# An antibody Fv against a t-SNARE coiled-coil homology protein

A phenylalanine projects from a target helix, with a leucine and a tyrosine beside it and arginines a turn farther along. It marks the site on a t-SNARE coiled-coil homology domain-containing protein from Burkholderiaceae where an antibody Fv is modelled to bind. Every structure here is predicted, and every binding outcome is inferred from those structures rather than measured.

Target sequence: MGTAIADQDEQIDKIAHDTGAPADLVRVQYQETMRALSADASVHDYLSLFVTRRVLAAFRPRRAPQR

Starting Fv: VH: EVQLVESGGGLVQPGGSLRLSCAASGFTFSSSVMNWVRQAPGKGLEWVGEIEGSKYGYTTHYAESVKGRFTISRDDSKNSLYLQMNSLKTEDTAVYYCARWLLRKPSRRNRGENKSPWGQGTTVTVSS VL: DIVMTQTPLSLSVTPGQPASISCKSSQSLLLSDGKILLNWVLQKPGQSPQRLIYEASNRDSGVPDRFSGSGSGTDFTLKISRVEAEDVGVYYCMQSYSDPTFGQGTKLEIK

Co-folded model of the target and the binder:
Amino acid sequence: MGTAIADQDEQIDKIAHDTGAPADLVRVQYQETMRALSADASVHDYLSLFVTRRVLAAFRPRRAPQR
Amino acid sequence: EVQLVESGGGLVQPGGSLRLSCAASGFTFSSSVMNWVRQAPGKGLEWVGEIEGSKYGYTTHYAESVKGRFTISRDDSKNSLYLQMNSLKTEDTAVYYCARWLLRKPSRRNRGENKSPWGQGTTVTVSS
Amino acid sequence: DIVMTQTPLSLSVTPGQPASISCKSSQSLLLSDGKILLNWVLQKPGQSPQRLIYEASNRDSGVPDRFSGSGSGTDFTLKISRVEAEDVGVYYCMQSYSDPTFGQGTKLEIK
Repeated sequence: MGTAIADQDEQIDKIAHDTGAPADLVRVQYQETMRALSADASVHDYLSLFVTRRVLAAFRPRRAPQR
Repeated sequence: EVQLVESGGGLVQPGGSLRLSCAASGFTFSSSVMNWVRQAPGKGLEWVGEIEGSKYGYTTHYAESVKGRFTISRDDSKNSLYLQMNSLKTEDTAVYYCARWLLRKPSRRNRGENKSPWGQGTTVTVSS
Repeated sequence: DIVMTQTPLSLSVTPGQPASISCKSSQSLLLSDGKILLNWVLQKPGQSPQRLIYEASNRDSGVPDRFSGSGSGTDFTLKISRVEAEDVGVYYCMQSYSDPTFGQGTKLEIK
């Protein structure tokens, strides 16, 4: 675990705000993604960033297809 | 001497395809997030896409303008980054750069990792 | 996408005088671990881009100390305390908090 729990809560709230997604759903996705990446990683410099980017992508609204 | 060298640019007709390569040296390529950035003639820089390193599962991300048409891949055994460009449009005309800018903390295992190289670019011209 | 807005888009400076370039992001670039994912990139005439500043305020190796970056959240500034002839080129801010995006660029010229 490369990030304190209080820091994770702040990041989860920011993601929920930025995407409009429910905070409890964002929390679940964030924690699972953190677990998955931490289990495989010996590199921790940007772990929080890559978890954040994945969760943002998971909750980003779909864009309309180009005609 | 950290270095990135692009190749594979050329003249291609709209609807065509082209594959760019980027040869890397002087840093730990397999752990690095690598990016493609382009610059249309007389215009600013536009991010094209990225591919994460092995420790983050090789996940790719693309700018909306190229999604579905461009594919980024890498071969860590050859220290090489690739950009497959399909269904090319005239607005894809640009100099294409490969680049690295997310740095790892310095350590004995990752000396040279605090350099942020950009290649010299390879030119793609899409014209009928 | 996070929109990056630079001002001014063009700047003409007498050698030895200071210069300042502003960059504003449409969303905060502050990660909860304290990292600010804002970079400054210079493209000199006829050259490839090169990074000057990372994480808002850290100079890359070899970048003169007359360059400084500051800001947090959404408002960022690059300052050059005394402009020299080799500083001419186009300066871009770029965020790496999410899918990277660049500002429009600020062209710095010597007058």

Numbering is sequential along each chain, not by an antibody scheme. Binder residues carry VH or VL, and unprefixed residues belong to the target. Each design is built from and compared with the reference, the best design so far, initially the starting Fv.

## The helix face around Leu49 and Phe50

The first design is VH R104F/VL L31Q. VH Arg104 in CDR-H3 only grazes Asp45, while VL Leu31 in CDR-L1 rests against Leu49 and Thr52. The pair is predicted to weaken binding greatly, and no reliable complex emerges. A polar amide probably suits Leu49 less well than leucine does, though the VH replacement may contribute.

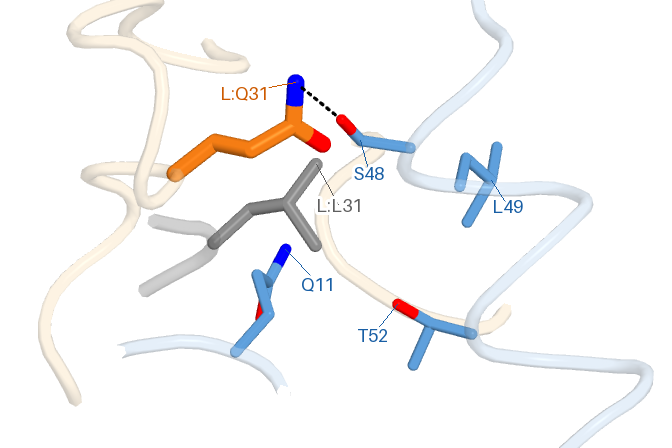
VL L31Q near Leu49 and Thr52, with the old side chain gray, the new one orange and target residues blue. Dashes in these pictures mark polar contacts in a single prediction; the description keeps to bonds found in a majority of the models.

VH T59Q/VL L31Y changes the same leucine along with VH Thr59 in CDR-H2, which lies against Arg54 and hydrogen-bonds to it. Predicted binding weakens sharply, and the Fv cannot be placed with confidence. Tyrosine may be too bulky beside Leu49 and Thr52, or the longer glutamine may miss the bond to Arg54.

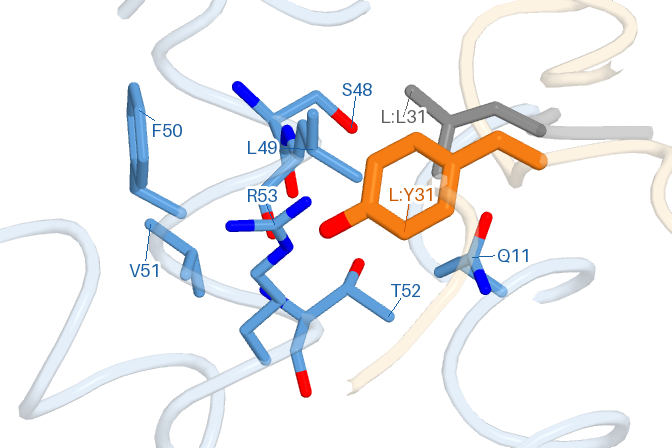
VL L31Y laid onto the reference pose, near Ser48, Leu49 and Thr52.

In VH L102W/VL S96W, tryptophan replaces a CDR-H3 leucine nestled among Tyr46, Leu49 and Phe50, and a CDR-L3 serine whose backbone hydrogen-bonds to Arg53. This design is predicted to weaken binding. Its pose is uncertain, but crowding by either large ring is a plausible cause.

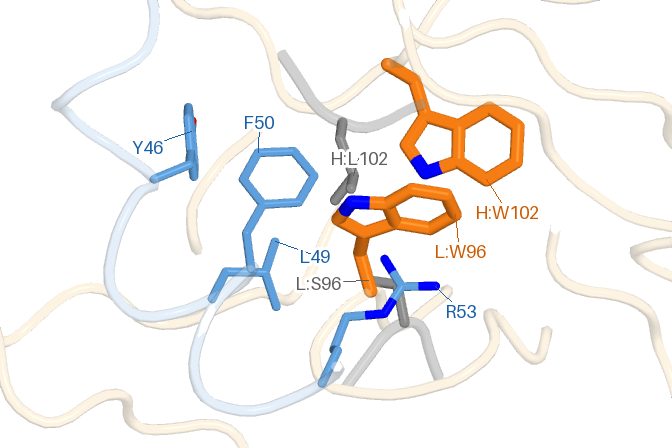
VH L102W/VL S96W with Tyr46, Leu49, Phe50 and Arg53.

VH Y56K/VL S96I alters that serine together with VH Tyr56 in CDR-H2. The tyrosine leans on Phe50, hydrogen-bonds to the Val43 backbone and uses its own backbone to bond to Arg54. A large weakening of binding is predicted, with no dependable pose. Trading an aromatic ring for a positive charge near Phe50 and Arg54 could be costly, as could branching at VL 96.

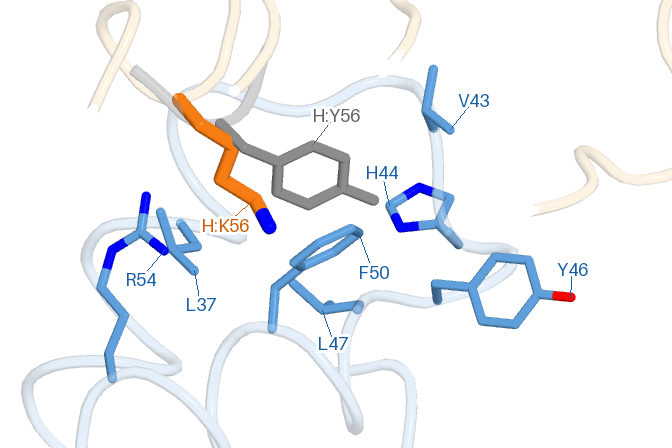
VH Y56K laid onto the reference pose, near Val43, Phe50 and Arg54.

VH L102Q/VL D33S replaces the leucine that meets Tyr46, Leu49 and Phe50, plus a CDR-L1 aspartate in marginal contact with Ser48. The replacements are predicted to weaken binding severely and leave the complex unresolved. The likelier cause is a polar glutamine against a nonpolar patch, although its effect is not isolated.

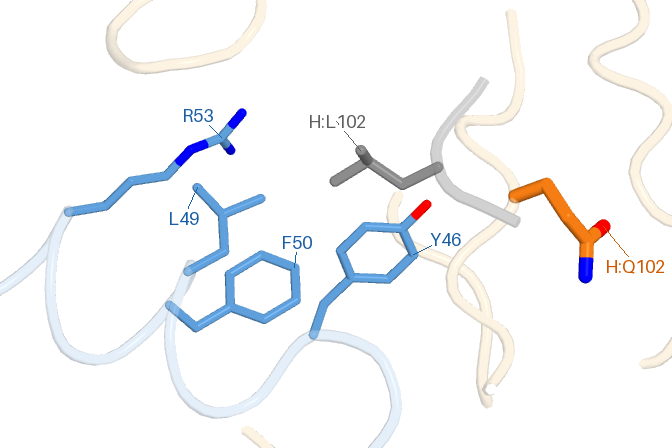
VH L102Q laid onto the reference pose, among Tyr46, Leu49 and Phe50.

## The loop from Val43 to Tyr46

VH R104E/K105R changes neighbours in CDR-H3. VH Arg104 brushes Asp45, and VH Lys105 lies against that aspartate and hydrogen-bonds to it through its backbone. Predicted binding is essentially unchanged, so the reference stays. VH Glu104 just reaches His44, VH Arg105 has no lasting contact, and VH Lys55 now rests on His44. Tolerance of a charge reversal suggests that this edge contributes little.

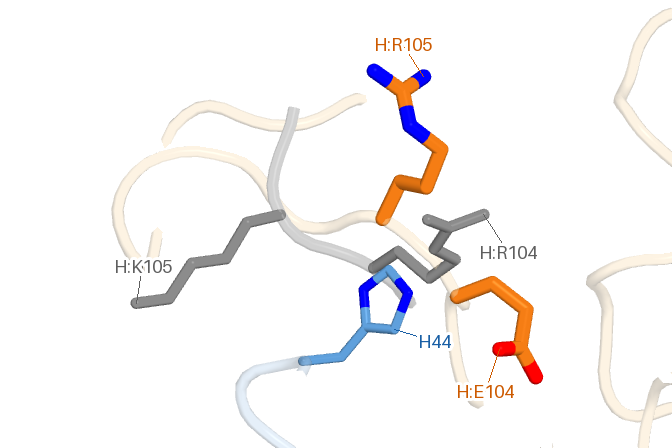
VH R104E/K105R near His44, with the reference binder laid onto the new pose.

VH Y56A/VL Q27R removes the tyrosine that contacts Val43, Phe50 and Arg54, and replaces a CDR-L1 glutamine that skims Asp18. The combination is predicted to weaken binding. No trustworthy contacts can be read from it, but alanine would probably leave part of Phe50 uncovered, and the arginine's share is unknown.

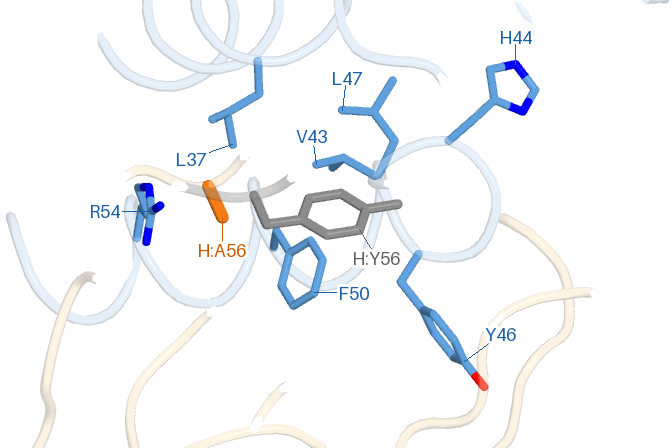
VH Y56A with Leu37, Val43, Phe50 and Arg54.

## Along the helix to Leu56 and Arg60

VL L37M/S98D changes a CDR-L1 leucine that touches Leu49 and a CDR-L3 serine whose backbone bonds to Arg53. It is predicted to strengthen binding and becomes the reference, carrying both replacements forward. VL Met37 keeps the Leu49 contact, while VL Asp98 gives up the Arg53 bond, lies against Leu56 and forms a salt bridge with Arg60. A hydrogen bond to Lys14 passes from VL Tyr97 to VL Gln27. The new charge pair is a reasonable explanation, but flexible methionine may also help.

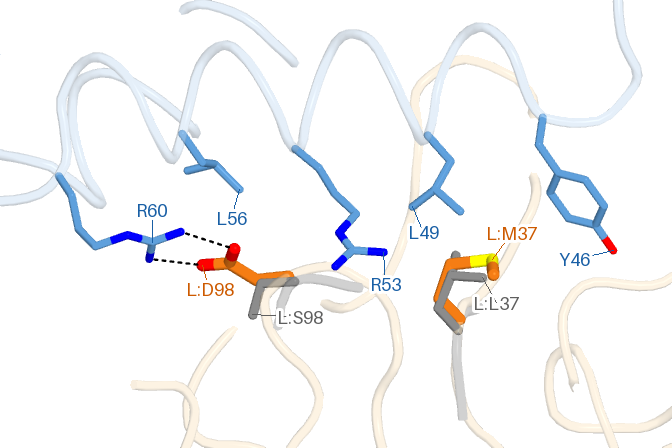
VL L37M/S98D with Leu49, Arg53, Leu56 and Arg60.

VH Y56L/VL D98L puts leucine in place of both the tyrosine on Phe50 and the aspartate paired with Arg60. Binding is predicted to hold about level, and neither replacement is kept. VH Leu56 touches Leu37, Val43 and Phe50 and retains the backbone bond to Arg54. VL Leu98 loses the salt bridge but meets Leu56 and bonds to Arg53 through its backbone. Added nonpolar contact may offset the lost charge pair, and VH 56 apparently need not be aromatic.

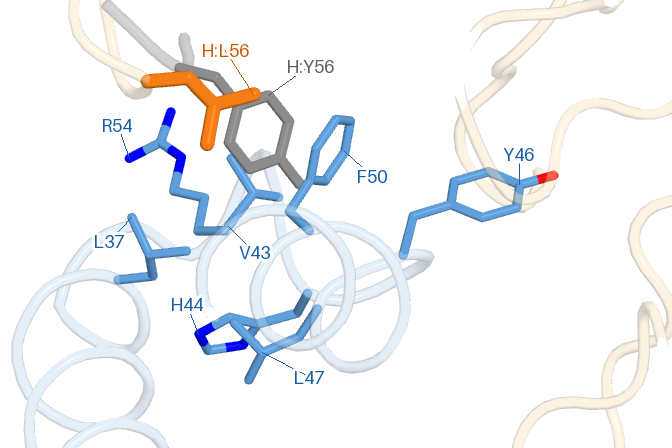
VH Y56L with Leu37, Val43, Phe50 and Arg54.

VH E52M/VL D98L combines the same removal of the Arg60 partner with a replacement of VH Glu52 in CDR-H2, which adjoins Phe50 and forms a salt bridge with Arg54. Here predicted binding weakens greatly, and no convincing pose remains. Because VL D98L is tolerated in the previous design, suspicion falls on losing the glutamate's charge, or on losing both salt bridges together.

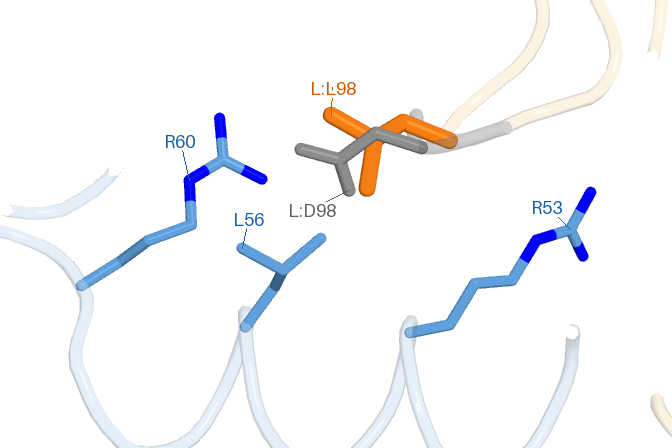
VL D98L with Arg53, Leu56 and Arg60.

VL S96N/D98E enlarges a serine that now only grazes Leu49 and Arg53, and lengthens the aspartate at Leu56 and Arg60. The design is predicted to leave binding about the same and is not adopted. VL Asn96 makes a backbone bond to Arg53, and VL Glu98 keeps the salt bridge without the Leu56 contact. Elsewhere, VH Tyr56 reaches Leu37 and VL Met37 reaches Tyr46. Either acid seems able to serve Arg60.

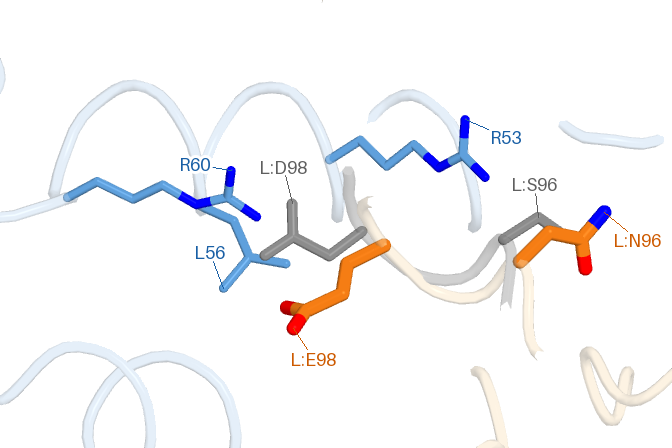
VL S96N/D98E with Arg53, Leu56 and Arg60.

## The Asp7 to Asp18 helix and its neighbours

VH V33T/VL S32T changes a CDR-H1 valine on Phe50 and VL Ser32 in CDR-L1. The serine sits against Asp7, hydrogen-bonds to Ser48 and makes a backbone bond to Gln11. The two threonines are predicted to weaken binding markedly, with no settled pose. One brings a hydroxyl to Phe50 and the other adds a methyl to a possibly tight space, so either could be responsible.

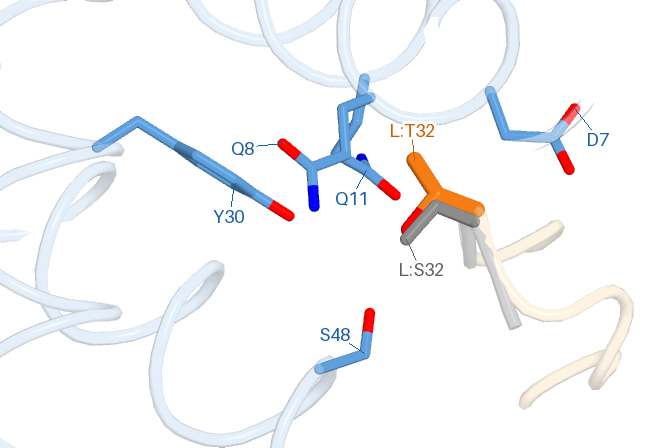
VL S32T laid onto the reference pose, near Asp7, Gln11, Tyr30 and Ser48.

VH Y56K/VL S32I replaces the tyrosine at Phe50 and Arg54 and the serine among Asp7, Gln11 and Ser48. Much weaker binding is predicted, and the Fv's placement is unclear. Both designs with VH Lys56 thus fare poorly, but each has another replacement, and here isoleucine could crowd its surroundings.

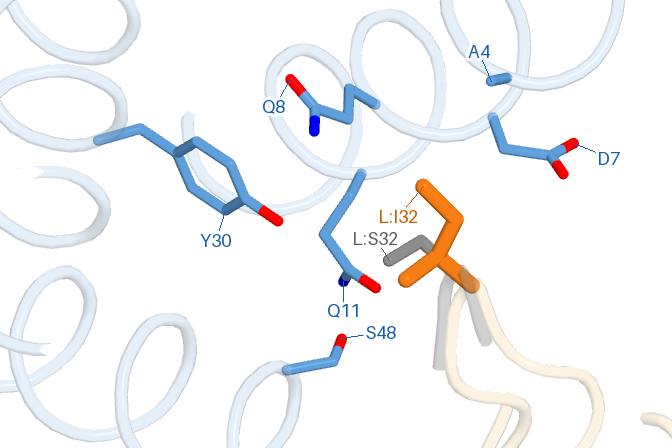
VL S32I laid onto the reference pose, near Asp7, Gln11, Tyr30 and Ser48.

VL S28G/D99R involves a CDR-L1 serine whose backbone bonds to Lys14 and a CDR-L3 aspartate that forms a salt bridge with Arg60. This pair is predicted to strengthen binding, and both replacements enter the reference. VL Gly28 keeps the backbone bond, and VL Gln27 switches its hydrogen bond from Lys14 to Asp18. VL Arg99 lies against Arg60, bringing like charges close. The contacts do not readily explain the gain, though glycine may let CDR-L1 relax and VL Asp98 may soften the repulsion.

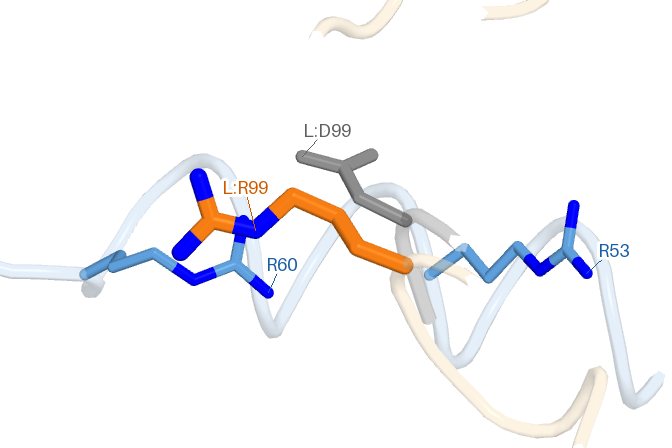
VL D99R with Arg53 and Arg60.

## The surface around Ser48

VL L31S/S32V changes adjacent CDR-L1 residues. In the current reference, VL Leu31 covers Ser48, Leu49 and Thr52. VL Ser32 touches Asp7, bonds to Gln11 and Ser48 through its backbone, and bonds to Tyr30 and Ser48 through its hydroxyl. The design is predicted to weaken binding greatly and yields no reliable pose. Lost nonpolar surface at VL 31 and added branching at VL 32 are both plausible causes.

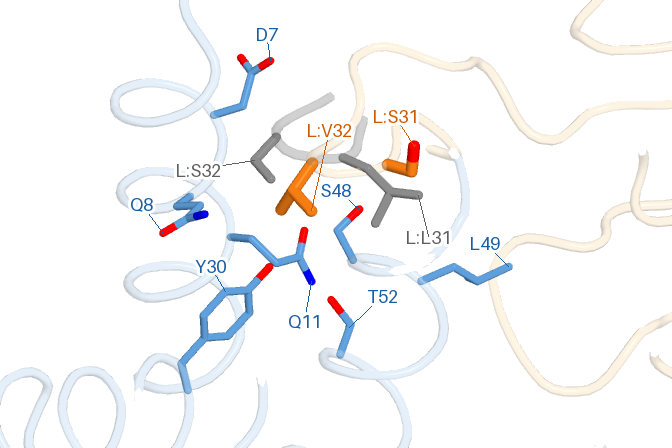
VL L31S/S32V with Asp7, Gln11, Tyr30, Ser48, Leu49 and Thr52.

VL L31N/S32I gives those same positions on either side of Ser48 an asparagine and an isoleucine. Predicted binding again weakens steeply, without a credible complex. The likely difficulty is similar, with a polar group facing Leu49 and a branched side chain occupying a serine's space.

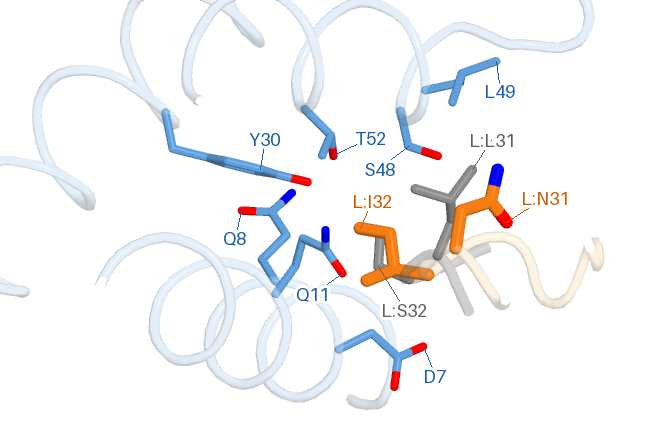
VL L31N/S32I with Asp7, Gln11, Tyr30, Ser48, Leu49 and Thr52.

VH R104L/VL L31D replaces the arginine that brushes Asp45 and the leucine on Ser48, Leu49 and Thr52. It is predicted to weaken binding by a wide margin, and its pose is indeterminate. Since VH 104 accepts glutamate in an earlier design, the stronger suspect is aspartate, whose charge would be costly to bury against Leu49.

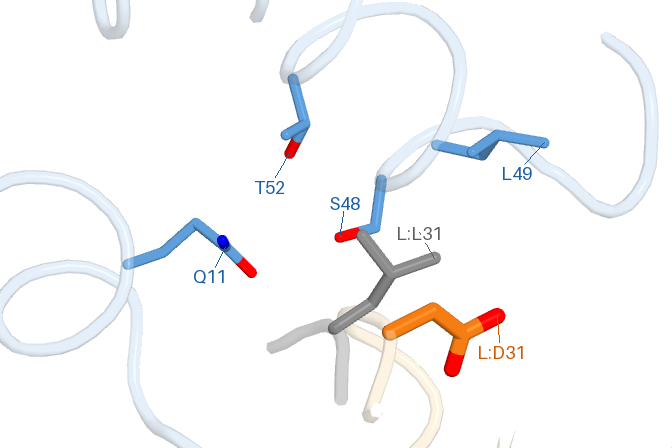
VL L31D laid onto the reference pose, near Ser48, Leu49 and Thr52.

VH N110R/VL S32A changes a CDR-H3 asparagine with no persistent target contact and the serine whose hydroxyl bonds to Tyr30 and Ser48. Binding is predicted to strengthen, making this design the reference. VH Arg110 also lacks a lasting contact. VL Ala32 loses the hydroxyl bonds but keeps the Asp7 contact and the backbone bonds to Gln11 and Ser48. Small size may matter more here than polarity, although no new contact explains the gain and the arginine could act indirectly.

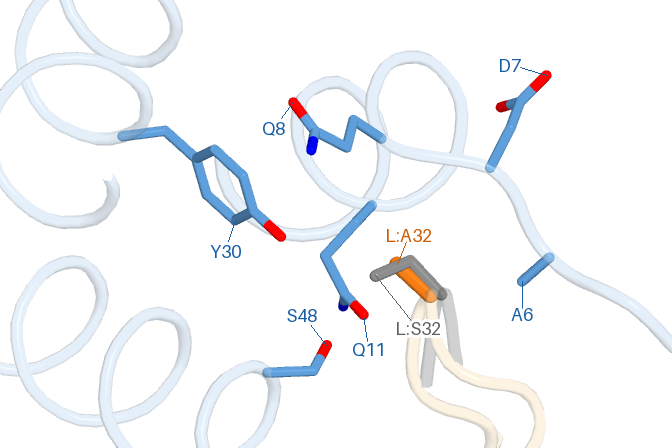
VL S32A with Asp7, Gln11, Tyr30 and Ser48.

## The whole interface

The best design overall carries VH N110R and VL S28G/S32A/L37M/S98D/D99R. It is predicted to bind far more strongly than the starting Fv, with moderate confidence in the modelled interface.

Final Fv: VH: EVQLVESGGGLVQPGGSLRLSCAASGFTFSSSVMNWVRQAPGKGLEWVGEIEGSKYGYTTHYAESVKGRFTISRDDSKNSLYLQMNSLKTEDTAVYYCARWLLRKPSRRRRGENKSPWGQGTTVTVSS VL: DIVMTQTPLSLSVTPGQPASISCKSSQGLLLADGKIMLNWVLQKPGQSPQRLIYEASNRDSGVPDRFSGSGSGTDFTLKISRVEAEDVGVYYCMQSYDRPTFGQGTKLEIK

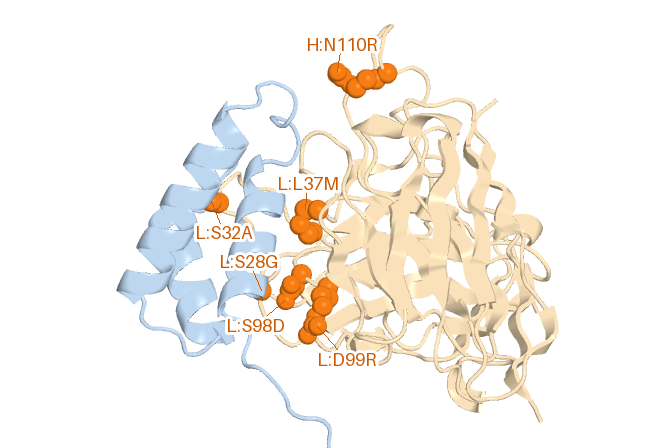
The final complex, with the target pale blue, the binder pale orange and side chains that differ from the start as orange spheres.

## What the target wants from a binder

The predictions favor nonpolar cover for Tyr46, Leu49 and Phe50, supplied by VH Val33, VH Leu102, VL Leu31, VL Met37 and tyrosine or leucine at VH 56. Around this core they favor acids facing the target's arginines: VH Glu50 at Arg53, VH Glu52 at Arg54, and aspartate or glutamate at VL 98 for Arg60. VL 99 need not be acidic. Small residues suit VL 28 and VL 32, whose backbones make hydrogen bonds to the target.

Because the replacements come in pairs, the warnings for single positions are inferences. The predictions disfavor designs with polar, charged or bulky aromatic residues at VL 31, or with threonine, valine or isoleucine at VL 32. They also argue against glutamine or tryptophan at VH 102, lysine or alanine at VH 56, large nonpolar residues at VL 96, and removing the acid at VH 52.